# Design review: a helical minibinder against bacterial RecX

The binder covers a patch of the bacterial regulatory protein RecX where strands, a helical segment and a loop meet. One part of this surface is rich in aromatic and other nonpolar side chains. The other offers acidic groups, a serine hydroxyl and exposed backbone. The binder has 63 residues and lays its first helix across both parts.

Target sequence: MQVVNINYSKSKEVFEVVFEDETRLLLNYNIFEKYKVSVDMDFSEAEILEMKYFSDIERAKSRAINYISGKLKTKYEVRLKLKENGFAEDIIDEVLDILEKEEYLNDRVYCEIFIEDKKN

Starting binder sequence: GMTIEEQKRVVRAMMRVKREEIERIERRLEKGELGEEEVERQKRLLRIVKYQLRELEKELAEL

Folding the sequences together gives this model.
């Protein structure tokens, strides 16, 4: 699939990559530059799906971290927030796993803090 | 909202895209394998993309 045009959406903060069949792929800055996307480049269906997947992961992770930075959250609360923002379930599942491994989420710690607050 | 540095990165990325497009058009014209109608189409496209690159350069300078 050949790229015929590239635009930037300031409101969505994404590059809009337009293909010869008029379909559009939305990419964040990191993925756009990682693949060095340019007009007249040809991408396979597999490459397009890969770029979309990693871009969606980074966008969803960033949204979740902003949401968590205000107050401690459970995985369930973060899932609901990402669903509200329109991310697909497979993207949400992966982001929650990443956030837990990177210690942005820990439901056990959340419960311990909640229990201590009730004792006072 | 995007920071000024984030805006500059995006403008620089779009400038890269325009430069690469210009290089490809110039290479097509240099090869001499195009029909007369296609040569004129590529020359018109080249002028448009060069104009767009100049506008991006101005935008970067104003940030």
């Amino acid at each position: 699939m050949q790229v015929v045009n590239i635009n930037y959406s300031k409101s969505k903060e994404v590059f809009e990559v337009v293909f010869e069949d008029e379909t559009r792929l939305l990419l964040n800055y990191n993925i756009f530059e990682k693949y060095k996307v340019s007009v007249d480049m040809d991408f396979s269906e597999a490459e397009i799906l890969e770029m979309k997947y990693f871009s969606d992961i980074e966008r969803a992770k960033s949204r979740a971290i902003n949401y968590i930075s205000g107050k401690l959250k459970t995985k369930y609360e973060v899932r609901l927030k990402l669903k509200e923002n329109g991310f697909a379930e497979d993207i949400i599942d992966e982001v929650l796993d990443i956030l837990e491994k990177e210690e942005y989420l820990n439901d056990r710690v959340y419960c311990e803090i909640f229990i201590e607050d009730k004792k006072n | 909202g995007m920071t000024i540095e984030e805006q500059k990165r995006v403008v620089r990325a779009m400038m890269r895209v325009k430069r690469e497009e210009i290089e490809r058009i110039e290479r097509r014209l240099e090869k001499g394998e195009l029909g007369e109608e296609e040569v004129e189409r590529q020359k018109r496209l080249l002028r448009i993309v060069k104009y767009q690159l100049r506008e991006l350069e101005k935008e970067l300078a104003e940030l």

All structures and outcomes here are computed predictions, and none rests on a measured affinity.

In the starting model, binder V10, A13, M14 and V17 cover the nonpolar patch formed by target I6, Y8, F15 and F32, with binder M2 and R9 at its edges. Binder R16, E20, E21, R24 and R28 meet target E33 and the stretch from K36 to D40. Each candidate is made from the running best, initially the starting design, and compared with it.

## 1. R9D+E59F

Binder R9, on the first helix, rests against target Y29. Binder E59, on the second helix, only grazes target K10. In the presence of R9D+E59F, predicted binding appears greatly diminished.

The candidate has no reliable placement on the target. Aspartate is short and negative, so it is probably a poor replacement for an arginine lying against an aromatic ring, although E59F may share the blame. Neither substitution is kept.

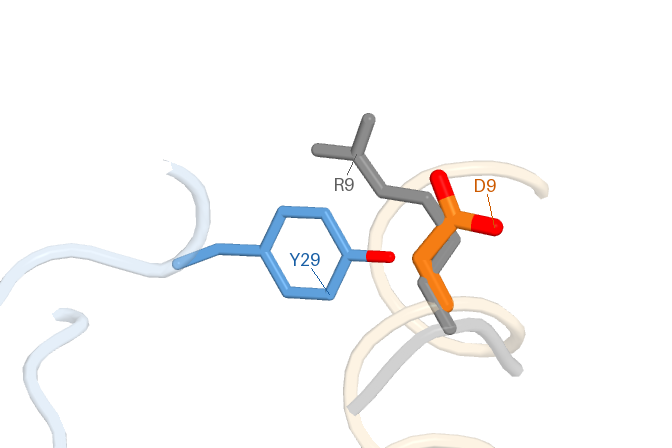
Binder R9D beside target Y29, with the old side chain in gray, the new one in orange and the target in blue. Dashes in these pictures mark polar contacts in a single prediction; the text follows the consensus of the predictions, so the two can differ.

## 2. R9W+R16Y

Binder R9 contacts target Y29, while binder R16 forms a salt bridge with target E33 and hydrogen bonds to the backbone of K36 and V37. With R9W+R16Y, the binder is predicted to bind far more weakly than the running best.

No dependable pose emerges, and the pair is dropped. Tyrosine cannot reproduce the charge or the multiple hydrogen bond donors of R16, which is a likely cost whatever the tryptophan does.

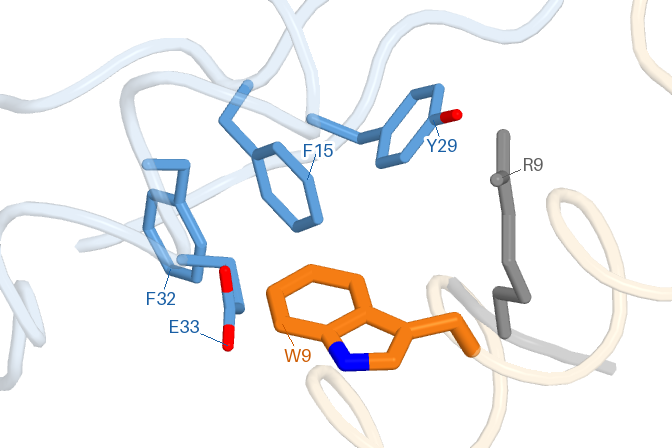
Binder R9W with target F15, Y29, F32 and E33.

## 3. V10F+R16L

Binder V10 sits against target Y8 and F15, and binder R16 links target E33 to the neighboring loop. The V10F+R16L variant is expected to bind much less tightly than the running best.

Its position on the target is uncertain, and it is set aside. Leucine can make none of the arginine's polar bonds, and phenylalanine may crowd the target's rings. The two effects cannot be separated here.

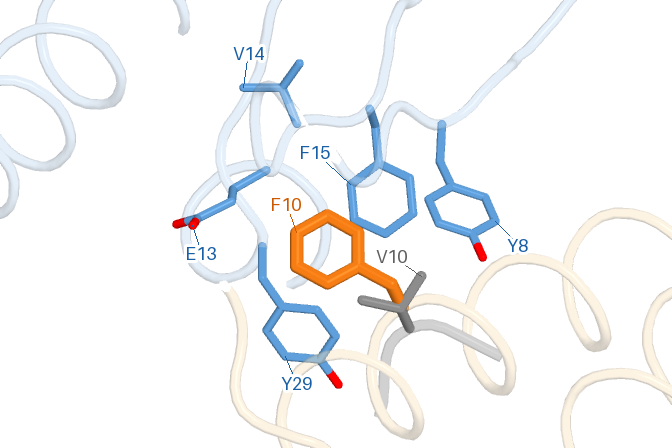
Binder V10F among target Y8, E13, V14, F15 and Y29.

## 4. R27G+K31A

Binder R27 and K31 lie late in the first helix, and neither has a lasting contact with the target. Once R27G+K31A is made, the binder is predicted to grip the target more tightly than the running best does.

G27 and A31 also make no steady contact, so the interface does not explain the gain. Removing positive charge from an arginine-rich helix might ease repulsion within the binder. Both substitutions are carried forward in the new running best.

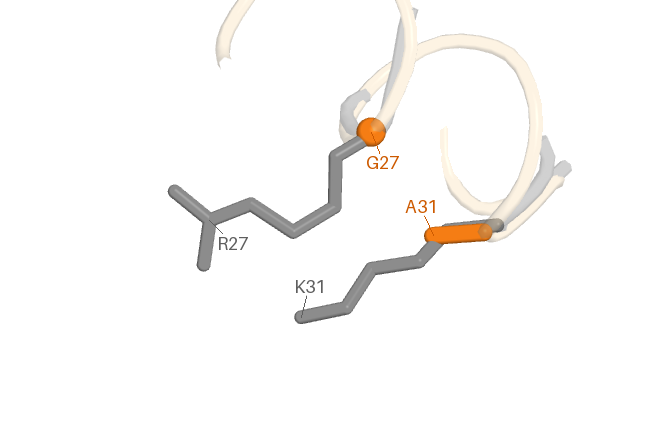
Binder R27G+K31A, with no target residue near enough to be drawn.

## 5. V10F+A13M+R24M

Binder V10 touches target Y8 and F15, and binder A13 touches F15 and E33. Binder R24 hydrogen bonds to target S38 and the V39 backbone while lying against D40. The V10F+A13M+R24M variant's predicted affinity falls sharply.

The model finds no convincing complex, and the running best stays. Enlarging neighboring side chains over target F15 could lift the helix away, while methionine at position 24 gives up the hydrogen bonds to the loop.

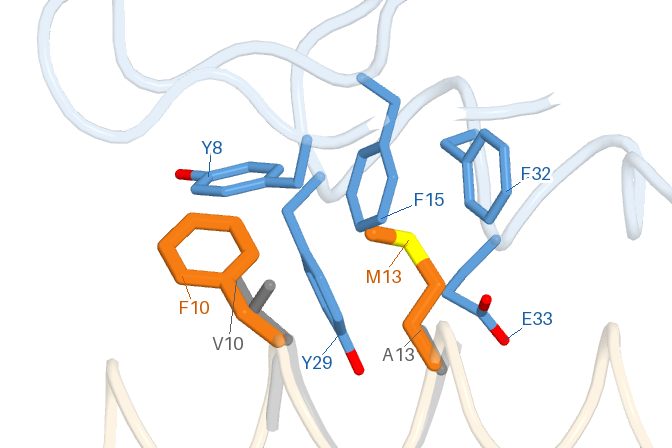
Binder A13M and V10F, laid onto the earlier design's pose, with target Y8, F15, Y29, F32 and E33.

## 6. R9Y+E20D

Binder R9 leans on target Y29, and binder E20 hydrogen bonds to target S38. In the presence of R9Y+E20D, modelled binding appears much diminished.

Y9 still touches target Y29. D20 keeps the hydrogen bond and also presses against target S38, which gains a hydrogen bond from binder R16. These contacts do not account for the loss, though the missing charge at position 9 is a possible cause. The pair is not kept.

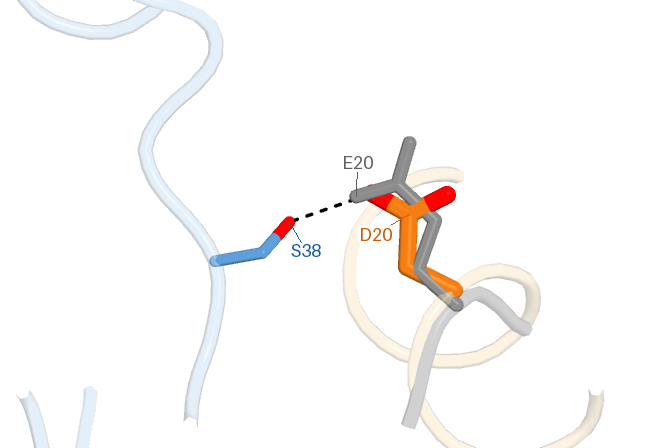
Binder E20D beside target S38.

## 7. R16Q+R24K

Binder R16 pairs with target E33 and bonds to the V37 backbone, close to the like charge of target K36. Binder R24 engages target S38, V39 and D40. With R16Q+R24K, the binder is computed to bind far more weakly than the running best.

Both replacements are polar, yet no reliable pose remains and the candidate is dropped. Glutamine lacks the charge, and lysine lacks the flat guanidinium group that donates hydrogen bonds in several directions. The target's loop may need that geometry at one or both positions.

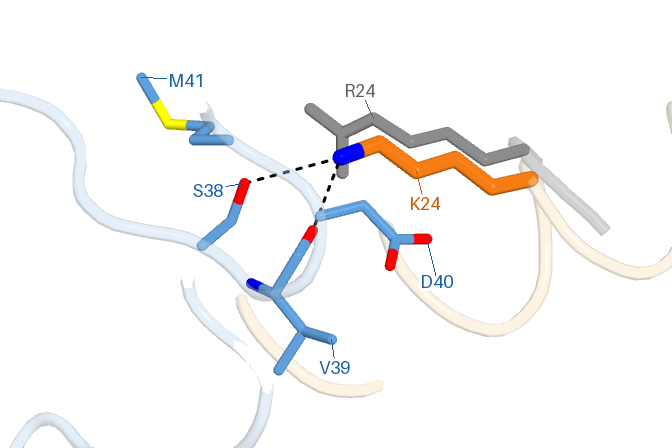
Binder R24K with target S38, V39, D40 and M41.

## 8. G1Q+R9I

Binder G1, at the start of the chain, brushes target E13, and binder R9 lies against target Y29. The G1Q+R9I variant is predicted to bind far less tightly than the running best.

Q1 and I9 keep the same partners, and binder E6 and V10 now reach target Y29. However, binder M2 leaves target Y8, binder E21 leaves V39, and binder R28 loses its salt bridge with D40. This suggests that the helix shifts toward Y29 at the expense of both ends of the interface. Neither substitution is retained.

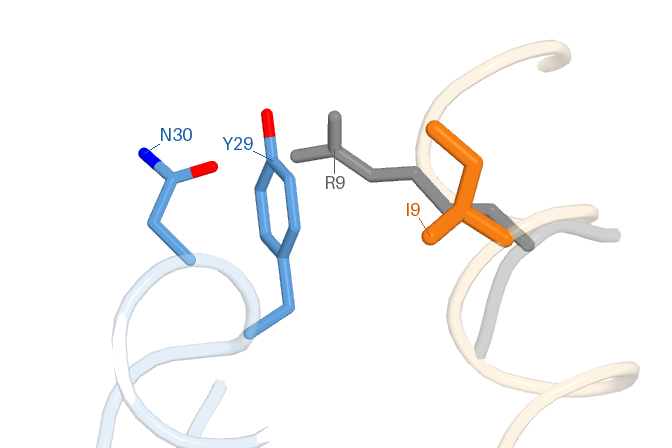
Binder R9I beside target Y29 and N30.

## 9. M2G+R9W+E21M

Binder M2 covers target Y8 and E13, binder R9 meets Y29, and binder E21 meets V39. Once M2G+R9W+E21M is made, the binder is expected to grip much more loosely than the running best does.

The candidate cannot be placed with confidence and is discarded. Glycine removes the side chain that covers target Y8, and tryptophan may be awkward beside Y29, but no single cause is isolated.

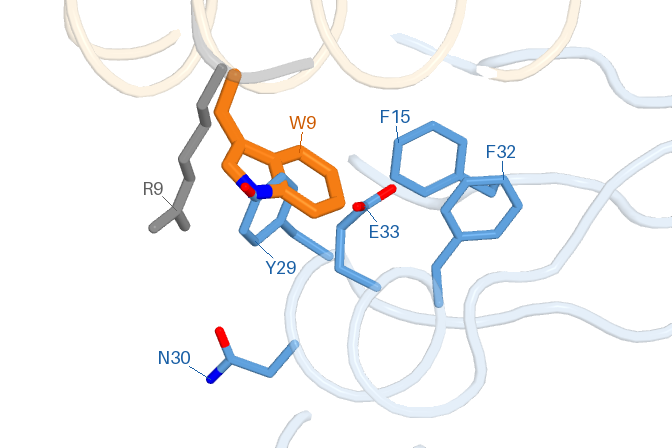
Binder R9W, laid onto the earlier design's pose, with target F15, Y29, N30, F32 and E33.

## 10. M2I+V10I+E21V

Binder M2 and V10 share target Y8 and also touch E13 and F15, respectively. Binder E21 rests on target V39. The M2I+V10I+E21V variant's computed affinity decreases greatly.

No trustworthy pose results, so the running best is unchanged. All the new side chains are nonpolar and branch near the backbone. They may fit the surface poorly, and valine at position 21 may also weaken the helix.

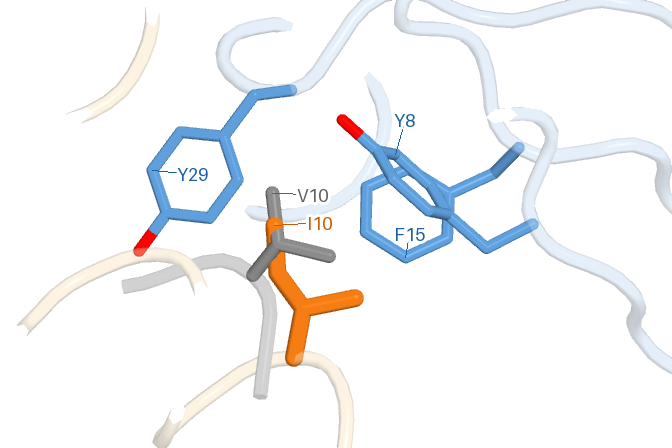
Binder V10I with target Y8, F15 and Y29.

## 11. R9I+A13Y

Binder R9 contacts target Y29, and one turn along, the methyl group of binder A13 fits against target F15 and E33. In the presence of R9I+A13Y, predicted binding appears severely diminished.

The complex is poorly defined, and the pair is rejected. Tyrosine probably needs more room than position 13 offers. R9I also appears in the weakened candidate 8, so either substitution could contribute.

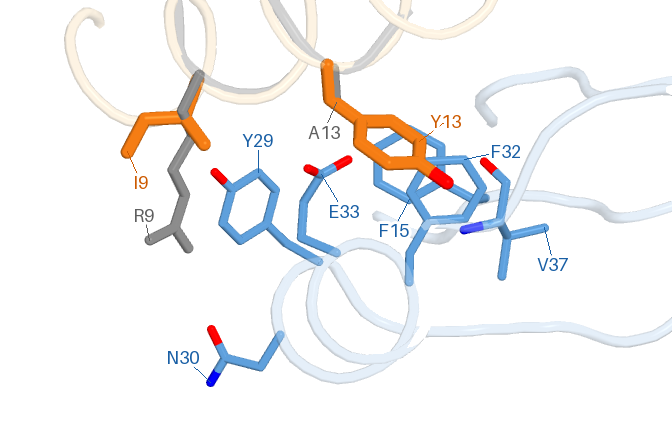
Binder A13Y and R9I, laid onto the earlier design's pose, with target F15, Y29, N30, F32, E33 and V37.

## 12. R9N+V10Y

Binder R9 and V10 together meet the rings of target Y29, Y8 and F15. With R9N+V10Y, the binder is predicted to bind more weakly than the running best.

N9 stays against target Y29. Y10 hydrogen bonds to the backbone of target E13 and Y29 and touches E13, V14, F15 and Y29, while binder M2 and M14 add contacts nearby. A large ring can therefore be accommodated at position 10, but its new contacts may not repay the loss of R9. The running best stays.

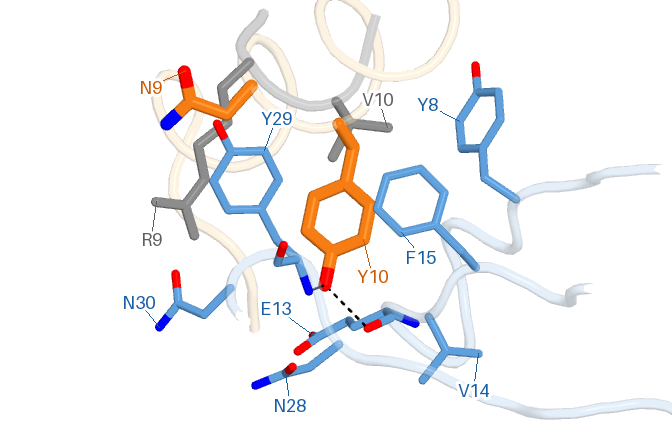
Binder V10Y and R9N with target Y8, E13, V14, F15, N28, Y29 and N30.

## 13. V10P+Y51A

Binder V10 lies on target Y8 and F15, while binder Y51, on the second helix, has no persistent target contact. The V10P+Y51A variant is expected to bind more tightly than the running best.

P10 touches the same rings, A51 makes no steady contact, and binder M2 loses target Y8. Proline usually strains a helix, but its compact nonpolar ring appears tolerated here. The contacts do not explain the gain, which could come from either substitution. Both enter the running best.

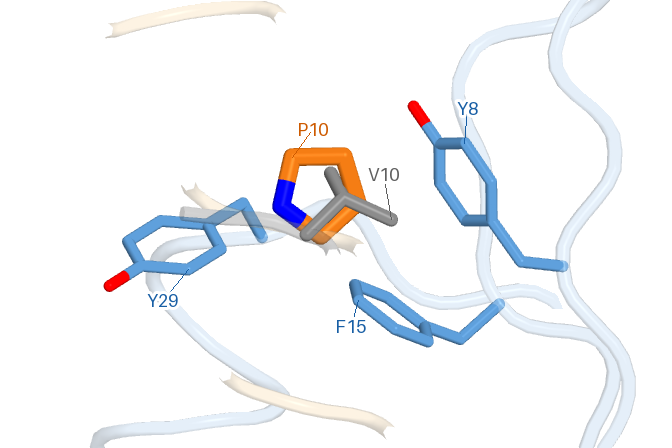
Binder V10P with target Y8, F15 and Y29.

## 14. M2F+R9Q+A13L

In the running best, binder M2 touches target E13, binder R9 touches Y29, and binder A13 nestles among F15, F32 and E33. Once M2F+R9Q+A13L is made, the modelled grip is far looser than that of the running best.

No credible pose is found, and nothing is carried forward. Like methionine and tyrosine, leucine may overfill the space at position 13, although the accompanying substitutions again cloud the inference.

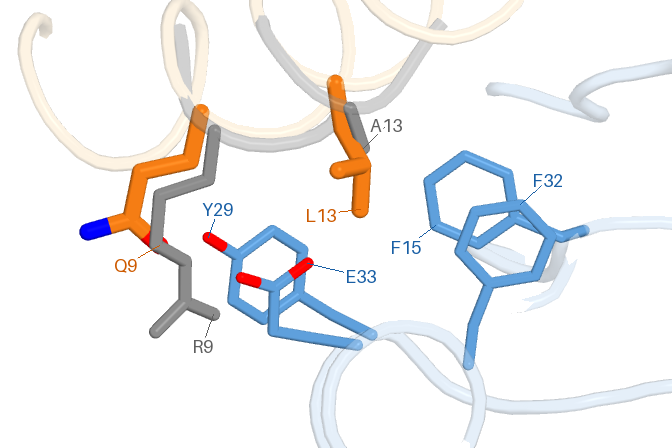
Binder A13L and R9Q with target F15, Y29, F32 and E33.

## 15. P10I+R16Q+E21A

Binder P10 contacts target Y8 and F15, binder R16 bonds to E33 and the backbone of K36 and V37, and binder E21 contacts V39. The P10I+R16Q+E21A variant's predicted affinity drops steeply.

The binder has no settled placement, and the candidate is dropped. Losing the R16 salt bridge is a plausible cause. Isoleucine may also fit less well than proline, and alanine may be too short to reach target V39.

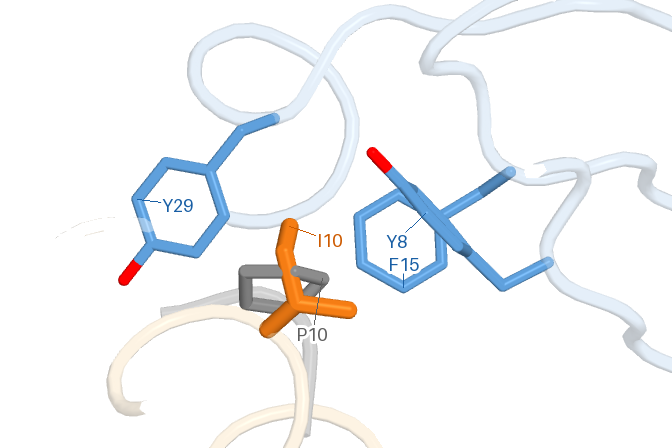
Binder P10I with target Y8, F15 and Y29.

## 16. R16L+E20Y

Binder R16 holds target E33 and the loop backbone, next to the hydrogen bond between binder E20 and target S38. In the presence of R16L+E20Y, computed binding appears greatly diminished.

The pose is again unreliable, and the pair is not kept. Leucine and a bulky ring would probably cover the target's polar groups without replacing the bonds they lose.

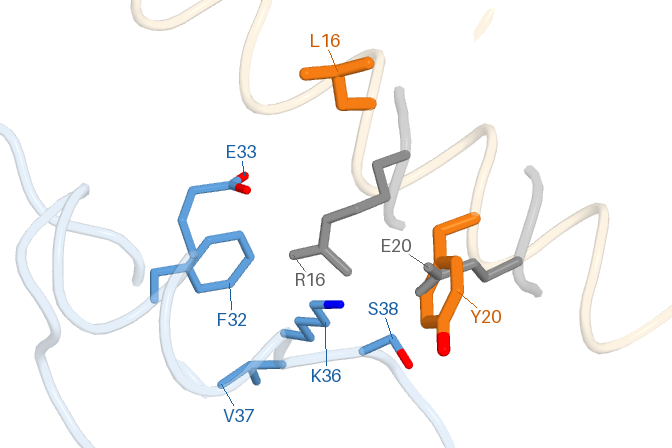
Binder R16L+E20Y with target F32, E33, K36, V37 and S38.

## 17. P10V+E21Q+K58A

Binder P10 sits on target Y8 and F15, and binder E21 sits on V39. Binder K58, on the second helix, makes no lasting target contact. With P10V+E21Q+K58A, the binder is predicted to bind more strongly than the running best.

V10 and Q21 keep the same partners. Binder M2 regains target Y8, while binder A13 loses F32. Valine may restore a more regular helix, and glutamine keeps glutamate's length while removing a negative charge near target D40. No substitution can take the credit alone, and all three pass into the running best.

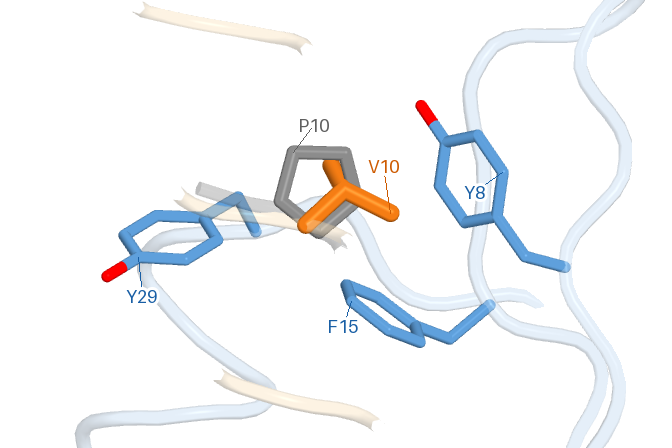
Binder P10V with target Y8, F15 and Y29.

## 18. E20D+E23A

Binder E20 hydrogen bonds to target S38, and binder E23 has no steady partner on the target. By prediction, the E20D+E23A variant may well bind about as tightly as the running best.

D20 keeps the hydrogen bond and lies against target S38, and binder R16 also bonds to that serine, as in candidate 6. The shorter acid seems tolerated, which points to R9Y as the likelier cause of that earlier loss. The running best is unchanged.

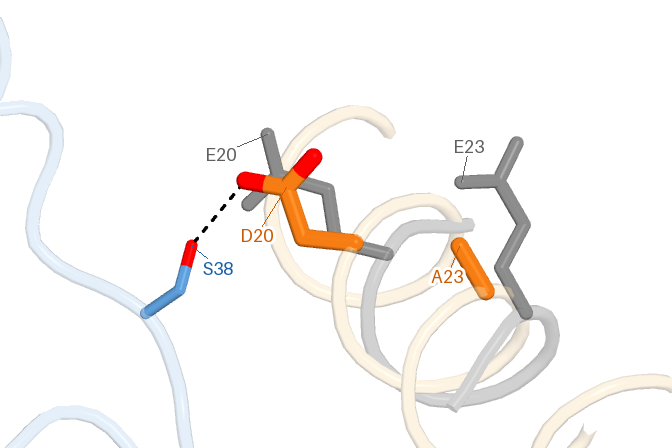
Binder E20D+E23A with target S38.

## The overall best design

Candidate 17 is the overall best and is predicted to bind far better than the starting design. It carries E21Q+R27G+K31A+Y51A+K58A, with position 10 back to valine.

Final binder sequence: GMTIEEQKRVVRAMMRVKREQIERIEGRLEAGELGEEEVERQKRLLRIVKAQLRELEAELAEL

Its interface is modelled with confidence and closely resembles the starting one, although binder R24 now only rests against target D40. Of the changed residues, only Q21 steadily touches the target, so direct contacts leave most of the improvement unexplained.

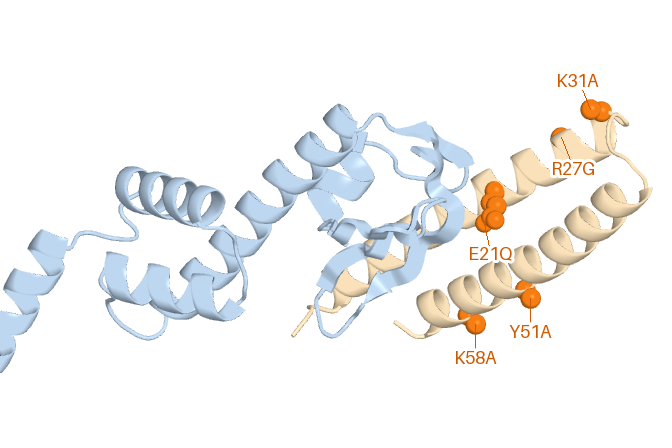
The whole final complex, with the target in pale blue, the binder in pale orange and the side chains that differ from the start as orange spheres.

## What this target wants from a binder

The predictions favor a helix that lays closely fitting nonpolar side chains over target I6, Y8, F15 and F32. Valine suits binder position 10, where proline is also tolerated, and position 13 appears to need something as small as alanine. Binder M2 covers the edge at target Y8 and E13. Binder M14 and V17 complete this face, though no candidate varies them.

On the polar side, the predictions favor arginine at binder position 16, facing target E33 and the backbone of K36 and V37. Either acidic side chain at position 20 can bond to target S38, glutamine at 21 fits against V39, and arginines at 24 and 28 meet D40. At the other end, arginine is favored at position 9, against target Y29.

The predictions argue against enlarging binder A13 or replacing M2, R9, R16 or R24. Every candidate that does so fares worse, though always with other substitutions present. Added aromatic bulk at the interface likewise brings no predicted gain. The favored designs preserve the contact face and shorten long side chains away from it, at binder positions 27, 31, 51 and 58.